# Shaping a minibinder against a four-helix bundle

The target is a four-helix bundle protein from the Parcubacteria group, possibly a single domain of the full protein.

Target sequence: MFRFEELDIWRLSVDYGKGCYAIASEFPKHELFALGSQLRRASLSISNNIAEGSVGSSANFKKYINTAIGSVLETVNILNFAYEIGYINLDIKKEKYNQAELLIKKMRSFANSLD

The site is mostly helical. Target Trp10, Val14, Tyr21 and Leu44 offer nonpolar surface among charged neighbours such as Arg11, Lys18, Arg40 and Arg41, and a loop presents Phe33. The starting design, an 81-residue minibinder, has no reliable modelled position on the target.

Starting sequence: MTEKEKELEKAMDELYEVLDEIEEEDLEDEEISEARKENAKDFLEELSNFAKAVDKAPDPEYAIDFVLAVVEAEKEILEKQ

Co-folded model of the target and the binder:
């Protein structure tokens, strides 16, 4: 199996999640256990699903990677909403969108290689 | 148990202690306080599940460093109120 590719998508998912976590920490206090909590949880789930899936069969790993992609899309949705209501600026939104797009592309490529 | 694994376990215990303090301290609005506690519990459970999966991670030392950073950040958030 391609251990370098596993490490690459996992490290990218952790790096992406760290960025989202930091953004959530800057939301207004009333969001701490609302929108902020949702973003922090989704951010952690990305790398957790990759780690969890890495120990099973290729078919099982593919399922976990698809779940991780879903978590990335959840963070994108939360970040888009945060931008619309003024919690983050456009530069931050664009930066995270580009990171998410790259991460999803790599995840899909890796999942396809598990066939 | 490695030194890093012991450090992670201690950090998780400390975070649960902070949550317990929040659960014991009533805020002026009990309904808001309970919502805060429930959300914090859900997040800590997700983090605990990730911490338990550290040995499954492709780079366990990096995974431990990540969880430690998250625990420290969450402690700061919870202590700020």
């Amino acid at each position: 199996m391609f251990r370098f590719e596993e490490l690459d998508i996992w490290r990218l998912s952790v790096d992406y999640g760290k960025g989202c976590y930091a953004i959530a920490s800057e939301f207004p206090k009333h969001e701490l256990f609302a929108l902020g909590s949702q973003l922090r949880r989704a951010s952690l789930s990305i790398s957790n699903n990759i780690a969890e899936g890495s120990v099973g069969s290729s078919a099982n790993f593919k399922k976990y990677i698809n779940t991780a992609i879903g978590s990335v899309l959840e963070t994108v949705n939360i970040l888009n909403f945060a931008y619309e209501i003024g919690y983050i600026n456009l530069d931050i939104k664009k930066e995270k969108y580009n990171q998410a797009e790259l991460l999803i592309k790599k995840m899909r490529s890796f999942a396809n290689s598990l066939d | 148990m490695t030194e890093k694994e012991k450090e992670l376990e201690k950090a998780m215990d400390e975070l649960y202690e902070v949550l317990d303090e929040i659960e014991e301290e009533d805020l002026e609005d009990e309904e808001i306080s309970e919502a805060r506690k429930e959300n914090a519990k859900d997040f800590l459970e997700e983090l605990s599940n990730f911490a338990k999966a550290v040995d499954k991670a492709p780079d366990p030392e990096y995974a431990i460093d990540f969880v430690l950073a998250v625990v420290e950040a969450e402690k700061e958030i919870l202590e700020k109120q």

Every structure and binding outcome here comes from computation, and none from experiment. Each candidate applies its edits to the best design so far, so edited residues always belong to the binder.

## Binder helices 2 and 3 and the loop between them

Carrying lysine 56 to glutamine, tyrosine 62 to histidine and isoleucine 77 to phenylalanine, the first candidate is predicted to bind more weakly than the starting design. Helix 2 loses a positive charge, while helix 3 shrinks one ring and gains another. Neither design docks convincingly, so contacts cannot explain the difference. The edits are dropped.

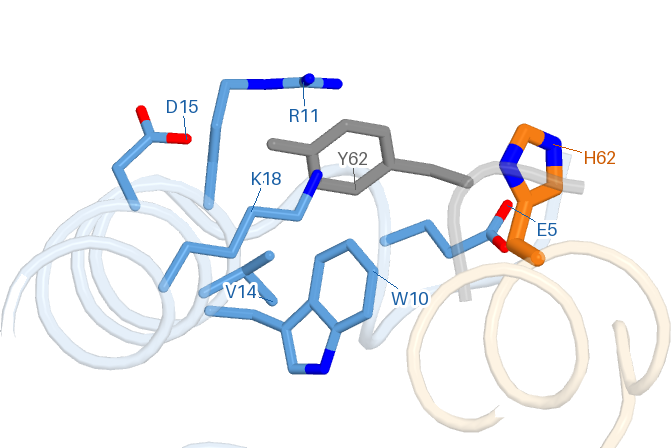
Tyrosine 62 to histidine near target Trp10, Arg11, Val14, Asp15 and Lys18, with the old side chain gray, the new one orange and target residues blue. Each close-up shows one of several predicted models, with close polar atoms joined by dashes; some don't hold up in repeat predictions, and the text doesn't count them.

The aspartate 59 to asparagine edit compromises predicted affinity. It removes a negative charge from the loop between helices 2 and 3 with little change in shape. Placement is uncertain before and after, leaving the cause open, and the starting design stays.

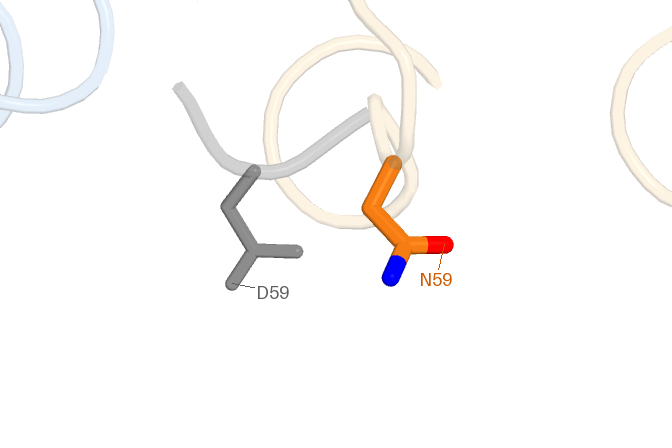
Aspartate 59 to asparagine, with the old binder laid onto the new pose and no target residue close enough to draw.

With phenylalanine 43 to leucine and glutamate 72 to lysine, modelled binding improves greatly. The binder now takes a definite position, with Leu43 on helix 2 resting against target Arg40 and Arg41. Leucine may fit their hydrocarbon stems better than a rigid ring does. Binder Lys72, on helix 3, makes no lasting target contact, although its reversed charge could act indirectly. Neither edit can be credited alone, and both carry forward.

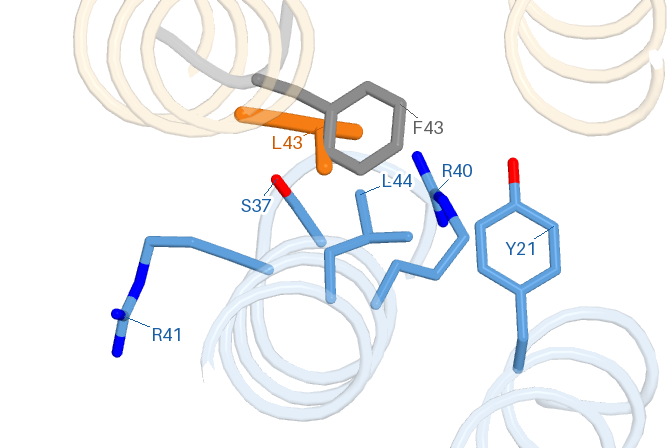
Phenylalanine 43 to leucine among target Tyr21, Ser37, Arg40, Arg41 and Leu44.

## From target Trp10 to the Phe33 loop

The prediction is that asparagine 39 to serine, tyrosine 62 to arginine and glutamate 74 to arginine together weaken binding greatly. In the best design so far, binder Asn39 hydrogen-bonds to the backbone of target Phe33. Binder Tyr62 lies against target Trp10, Arg11 and Val14 and hydrogen-bonds to Asp15 and Lys18. Binder Glu74 forms a hydrogen bond with target Tyr21 and a salt bridge with Arg40, so arginine there could turn attraction into repulsion. The candidate loses its defined position and is discarded.

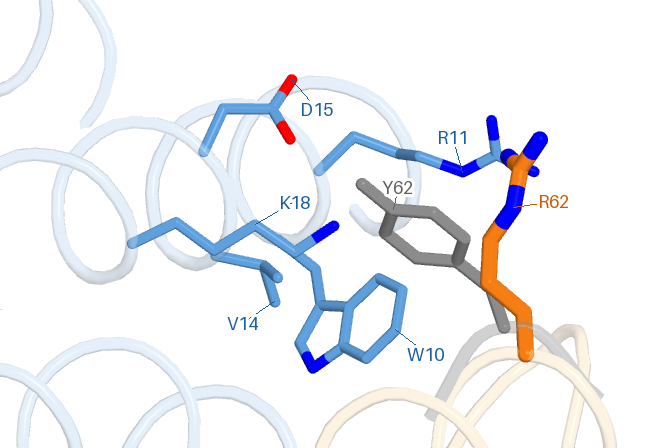
Tyrosine 62 to arginine, overlaid on the earlier pose beside target Trp10, Arg11, Val14, Asp15 and Lys18.

A candidate combining asparagine 39 to glutamine, alanine 63 to leucine and glutamate 74 to leucine falls far below the best design so far in predicted binding. It cannot be placed reliably and is set aside. Glutamine may be too long to keep the bond to target Phe33, and binder Leu63 adds bulk where alanine meets target Trp10. Binder Leu74 can make neither of glutamate's polar contacts. Any of these changes could contribute.

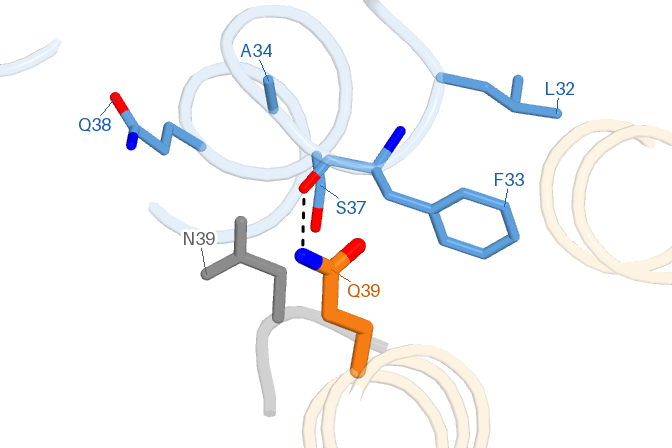
Asparagine 39 to glutamine near target Leu32, Phe33, Ala34, Ser37 and Gln38.

Once proline 58 to phenylalanine and glutamate 74 to phenylalanine are introduced, the binder is expected to bind far more weakly. Its docking becomes uncertain, and neither edit is kept. Binder Pro58 nestles against target Glu6, Leu7 and Trp10, and its ring may hold the binder's loop in shape. Replacing binder Glu74 again accompanies a large loss, which suggests that its contacts matter, though other edits confound each case.

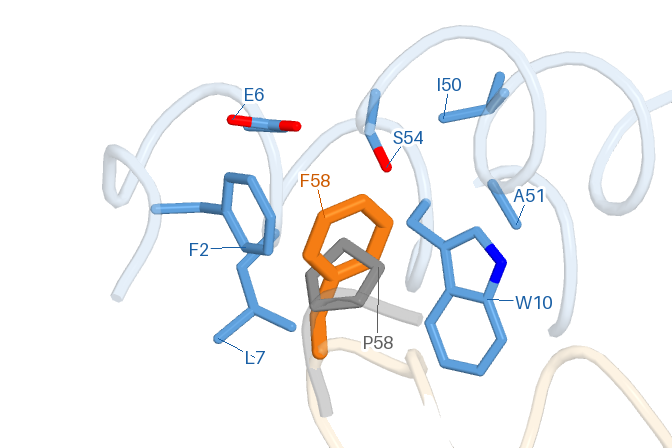
Proline 58 to phenylalanine near target Glu6, Leu7, Trp10 and Ser54.

Carrying leucine 43 to serine and aspartate 59 to tyrosine, the binder forms a much weaker predicted interaction than the best design so far. Serine offers little surface to target Arg40 and Arg41. Tyrosine cannot reproduce the salt bridge that binder Asp59, lying against target Trp10, makes with target Arg11. Either loss could explain why no clear pose emerges, and both edits are rejected.

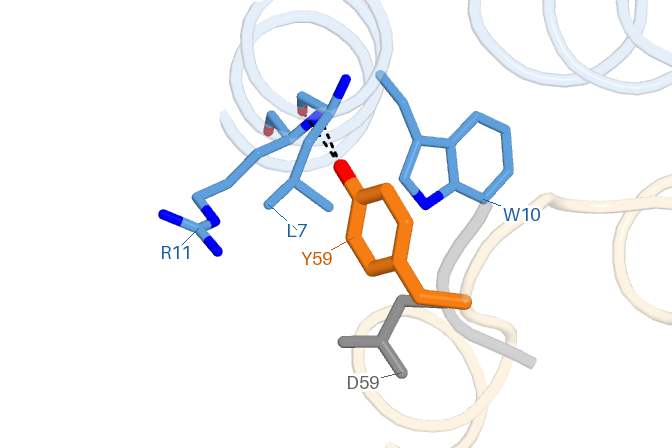
Aspartate 59 to tyrosine beside target Leu7, Trp10 and Arg11.

## Around target Phe33 and Asn48

The asparagine 39 to phenylalanine edit severely compromises computed affinity and is dropped. The ring touches target Phe33, Ser37 and Arg40 but cannot make asparagine's hydrogen bond to the Phe33 backbone. Elsewhere, binder Asp42 gains a salt bridge to target Arg41 and binder Ala53 meets target Asn48. However, binder Leu43 loses both target arginines and binder Glu46 leaves target Leu44. The bulky ring appears to shift helix 2, trading existing contacts for less useful ones.

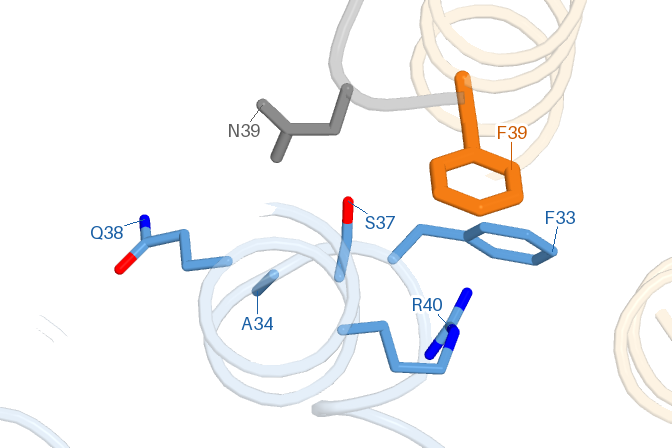
Asparagine 39 to phenylalanine among target Phe33, Ala34, Ser37, Gln38 and Arg40.

With asparagine 49 to lysine, predicted binding is about the same. Both side chains only graze target Asn48 from helix 2, so the extra length and charge seem to find no useful partner. The binder keeps asparagine.

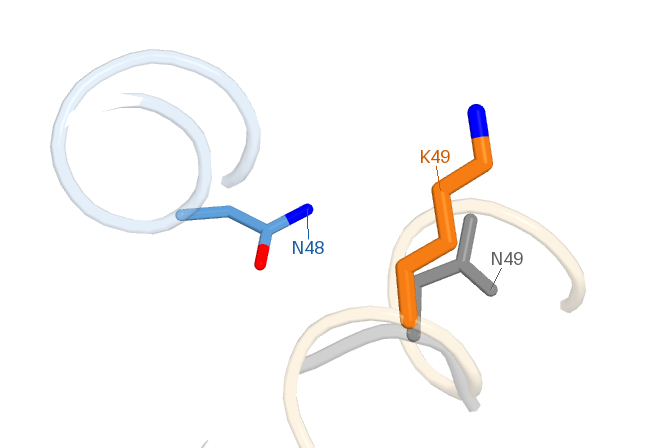
Asparagine 49 to lysine beside target Asn48.

The expectation is that leucine 78 to histidine weakens binding. Near the end of binder helix 3, leucine touches target Phe33, whereas the more polar histidine holds no consistent contact. Binder Ala73 gains target Tyr21, but binder Leu43 parts from target Arg40 and Arg41, and binder Val70 from target Leu44. A change at the edge may thus disturb packing in the middle. Leucine stays.

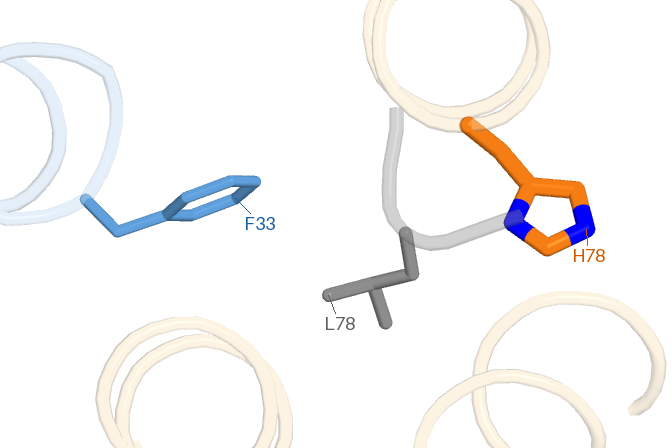
Leucine 78 to histidine beside target Phe33.

The candidate with arginine 36 to threonine roughly matches the best design so far in computed binding. Either residue leans on target Phe33 from helix 2, suggesting that this contact needs neither a long side chain nor a charge. The edit is not adopted.

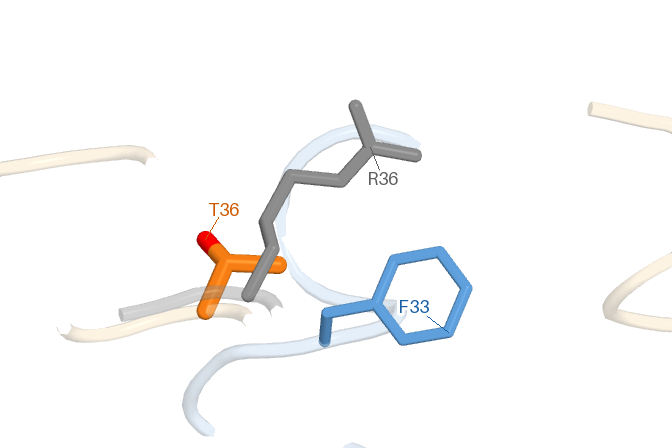
Arginine 36 to threonine beside target Phe33.

Once glutamate 46 to glutamine and valine 70 to glutamate are introduced, predicted binding becomes far weaker. Binder Glu46 lies along target Arg41, Leu44 and Ser45 and hydrogen-bonds to Asn48, while binder Val70 touches target Tyr21 and Leu44. Burying a charge in valine's place is plausibly costly, though neutralizing position 46 may also matter. The candidate has no dependable pose and is discarded.

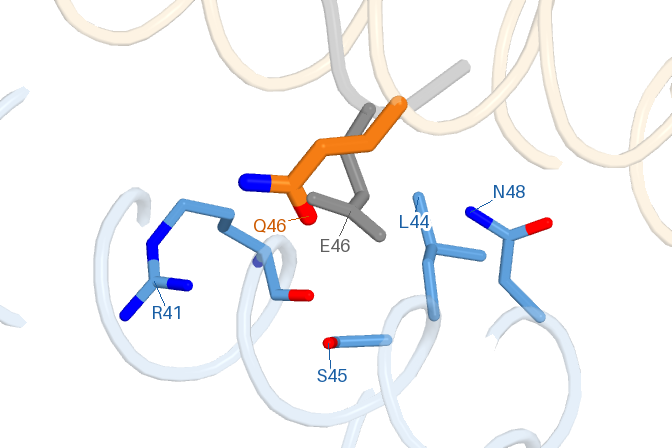
Glutamate 46 to glutamine, overlaid on the earlier pose near target Arg41, Leu44, Ser45 and Asn48.

## Along target Val14 and Leu44

Carrying tyrosine 62 to glycine, the binder forms a far stronger predicted interaction than the best design so far. Glycine gives up the packing against target Trp10, Arg11 and Val14 and the hydrogen bonds to Asp15 and Lys18, and has no persistent contact of its own. Instead, binder Ala53 reaches target Glu52 and binder Pro58 reaches target Ile50. Removing the ring may let the binder settle into a better position, so even a well-connected side chain can be an obstacle. Glycine carries forward.

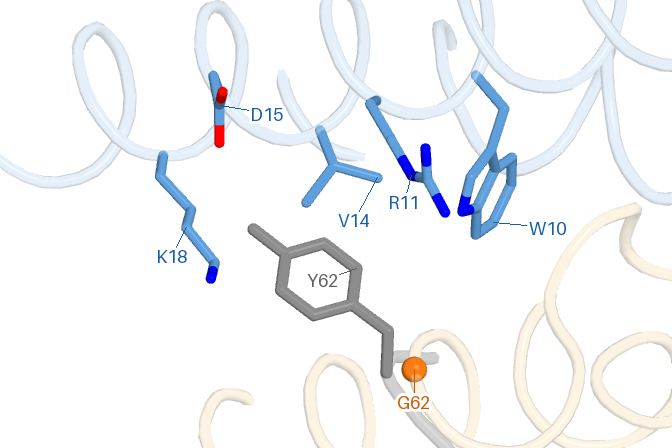
Tyrosine 62 to glycine near target Trp10, Arg11, Val14, Asp15 and Lys18.

Together, alanine 40 to glycine, alanine 63 to leucine and glutamate 79 to lysine greatly boost predicted affinity, and all are kept. Binder Leu63 spans target Trp10 and Val14, where alanine reaches only Trp10. Position 40 goes from resting on target Phe33 to brushing Phe33 and Ser37, and position 79 has no stable target partner either way.

Binder Ile32 now meets target Phe33, binder Arg36 hydrogen-bonds to the backbone of target His30, and binder Glu46 adds a backbone hydrogen bond with target Asn48. Binder Phe50 loses target Trp10, Ser47 and Asn48. Leucine's wider nonpolar reach may help, but it also appears in an earlier losing candidate, so the gain belongs to the combination.

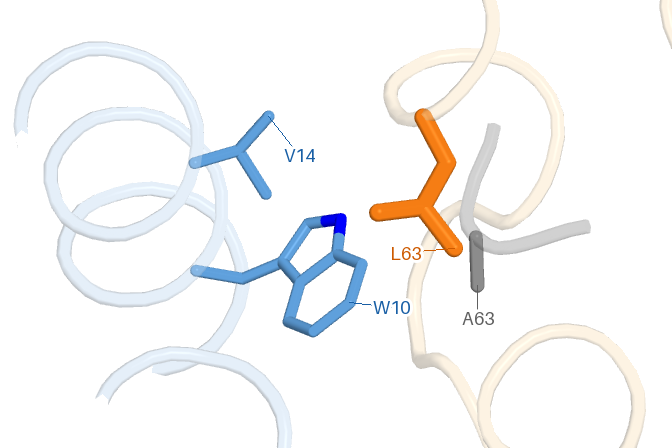
Alanine 63 to leucine beside target Trp10 and Val14.

With phenylalanine 50 to tyrosine, modelled binding suffers heavily. The original ring, on binder helix 2, sits against target Leu44, while the candidate has no settled pose. The added hydroxyl may lack room or a hydrogen-bonding partner. Phenylalanine stays.

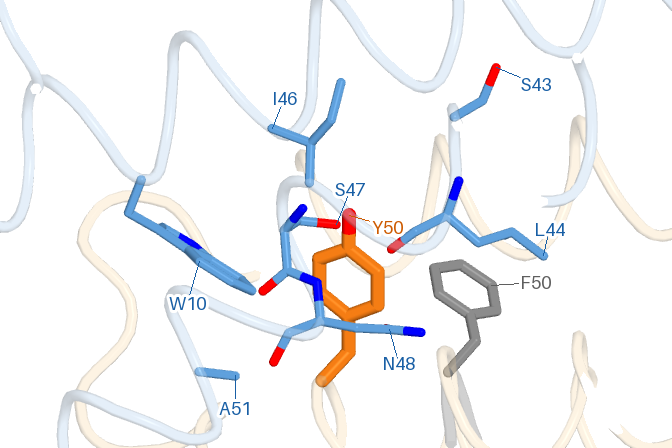
Phenylalanine 50 to tyrosine, overlaid on the earlier pose among target Trp10, Leu44, Ser47 and Asn48.

The prediction is that arginine 36 to leucine, glycine 62 to isoleucine and phenylalanine 66 to glutamate weaken binding sharply. Binder Phe66 covers target Val14, Gly17, Lys18, Tyr21 and Leu44, a largely nonpolar patch that probably suits glutamate poorly. The other edits restore bulk at position 62 and remove the arginine that bonds to target His30. Docking becomes unreliable, and the set is dropped.

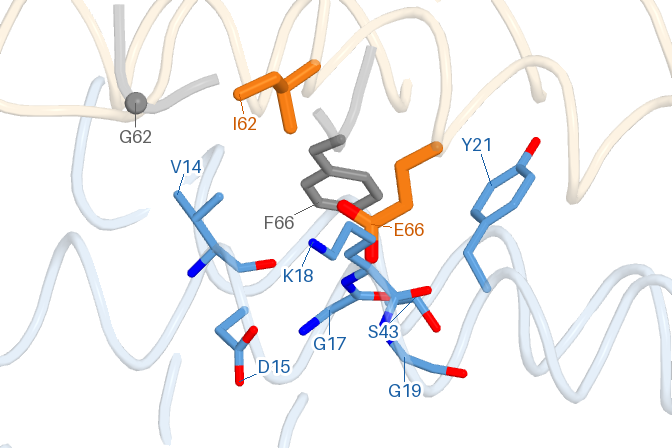
Phenylalanine 66 to glutamate and glycine 62 to isoleucine, overlaid on the earlier pose near target Val14, Gly17, Lys18 and Tyr21.

The candidate with phenylalanine 66 to glutamine trails the best design so far by a wide margin in predicted binding. Of the ring's broad patch, glutamine only skims target Val14. Binder Ile22, Glu46 and Phe50 gain contacts with target Phe33, Ser45 and Asn48, respectively, while binder Ile32, Arg36 and Ala57 lose theirs with target Phe33, His30 and Trp10. Glutamine is neutral, so lost nonpolar packing seems costly even without an added charge. Phenylalanine is retained.

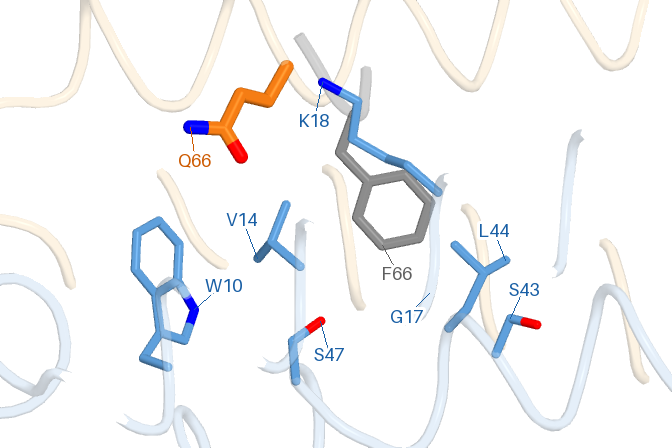
Phenylalanine 66 to glutamine among target Trp10, Val14, Gly17, Lys18 and Leu44.

Once leucine 27 to glutamate, leucine 47 to arginine and asparagine 49 to glycine are introduced, the binder is expected to bind far more weakly. Charges replace the leucines touching target Phe33 and Leu44, respectively. Glycine gives up only a glancing contact with target Asn48 but may loosen binder helix 2. No trustworthy pose remains to separate these effects, and the edits are discarded.

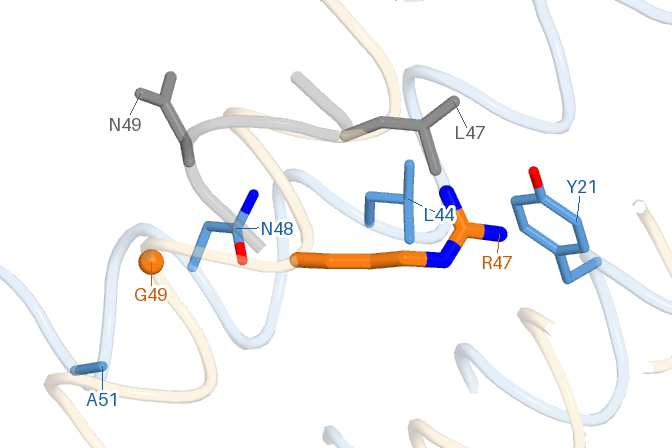
Leucine 47 to arginine and asparagine 49 to glycine, overlaid on the earlier pose near target Tyr21, Leu44, Asn48 and Ala51.

## The whole interface

The best design overall carries alanine 40 to glycine, phenylalanine 43 to leucine, tyrosine 62 to glycine, alanine 63 to leucine, glutamate 72 to lysine and glutamate 79 to lysine. Its interface is confidently modelled, and its predicted binding is far better than that of the starting design.

Final sequence: MTEKEKELEKAMDELYEVLDEIEEEDLEDEEISEARKENGKDLLEELSNFAKAVDKAPDPEGLIDFVLAVVKAEKEILKKQ

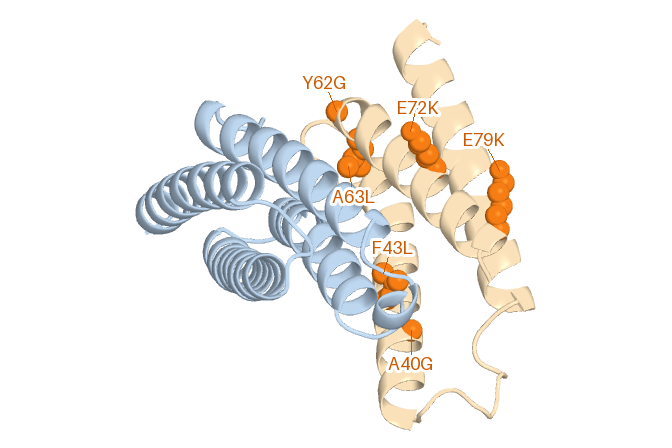
The final complex, with the target pale blue, the binder pale orange and side chains that differ from the start as orange spheres.

The predictions favor a nonpolar centre on the binder: Phe66 across target Val14, Tyr21 and Leu44, Leu63 on target Trp10 and Val14, Leu47 and Phe50 on target Leu44, and Leu43 against target Arg40 and Arg41. They also favor glycine at binder position 62 and nonpolar side chains, such as Leu27 and Ile32, around target Phe33.

Around this centre, the favored polar residues have specific partners. Binder Asn39 bonds to the target Phe33 backbone and binder Glu46 to target Asn48, while binder Lys56, Asp59 and Glu74 pair with target Glu52, Arg11 and Arg40, respectively.

Single edits argue against a bulky ring at binder position 39, a hydroxyl on Phe50, and polar replacements for Phe66 or Leu78. Combined edits suggest, less firmly, keeping Glu74 and avoiding charges at binder positions 27, 47 and 70.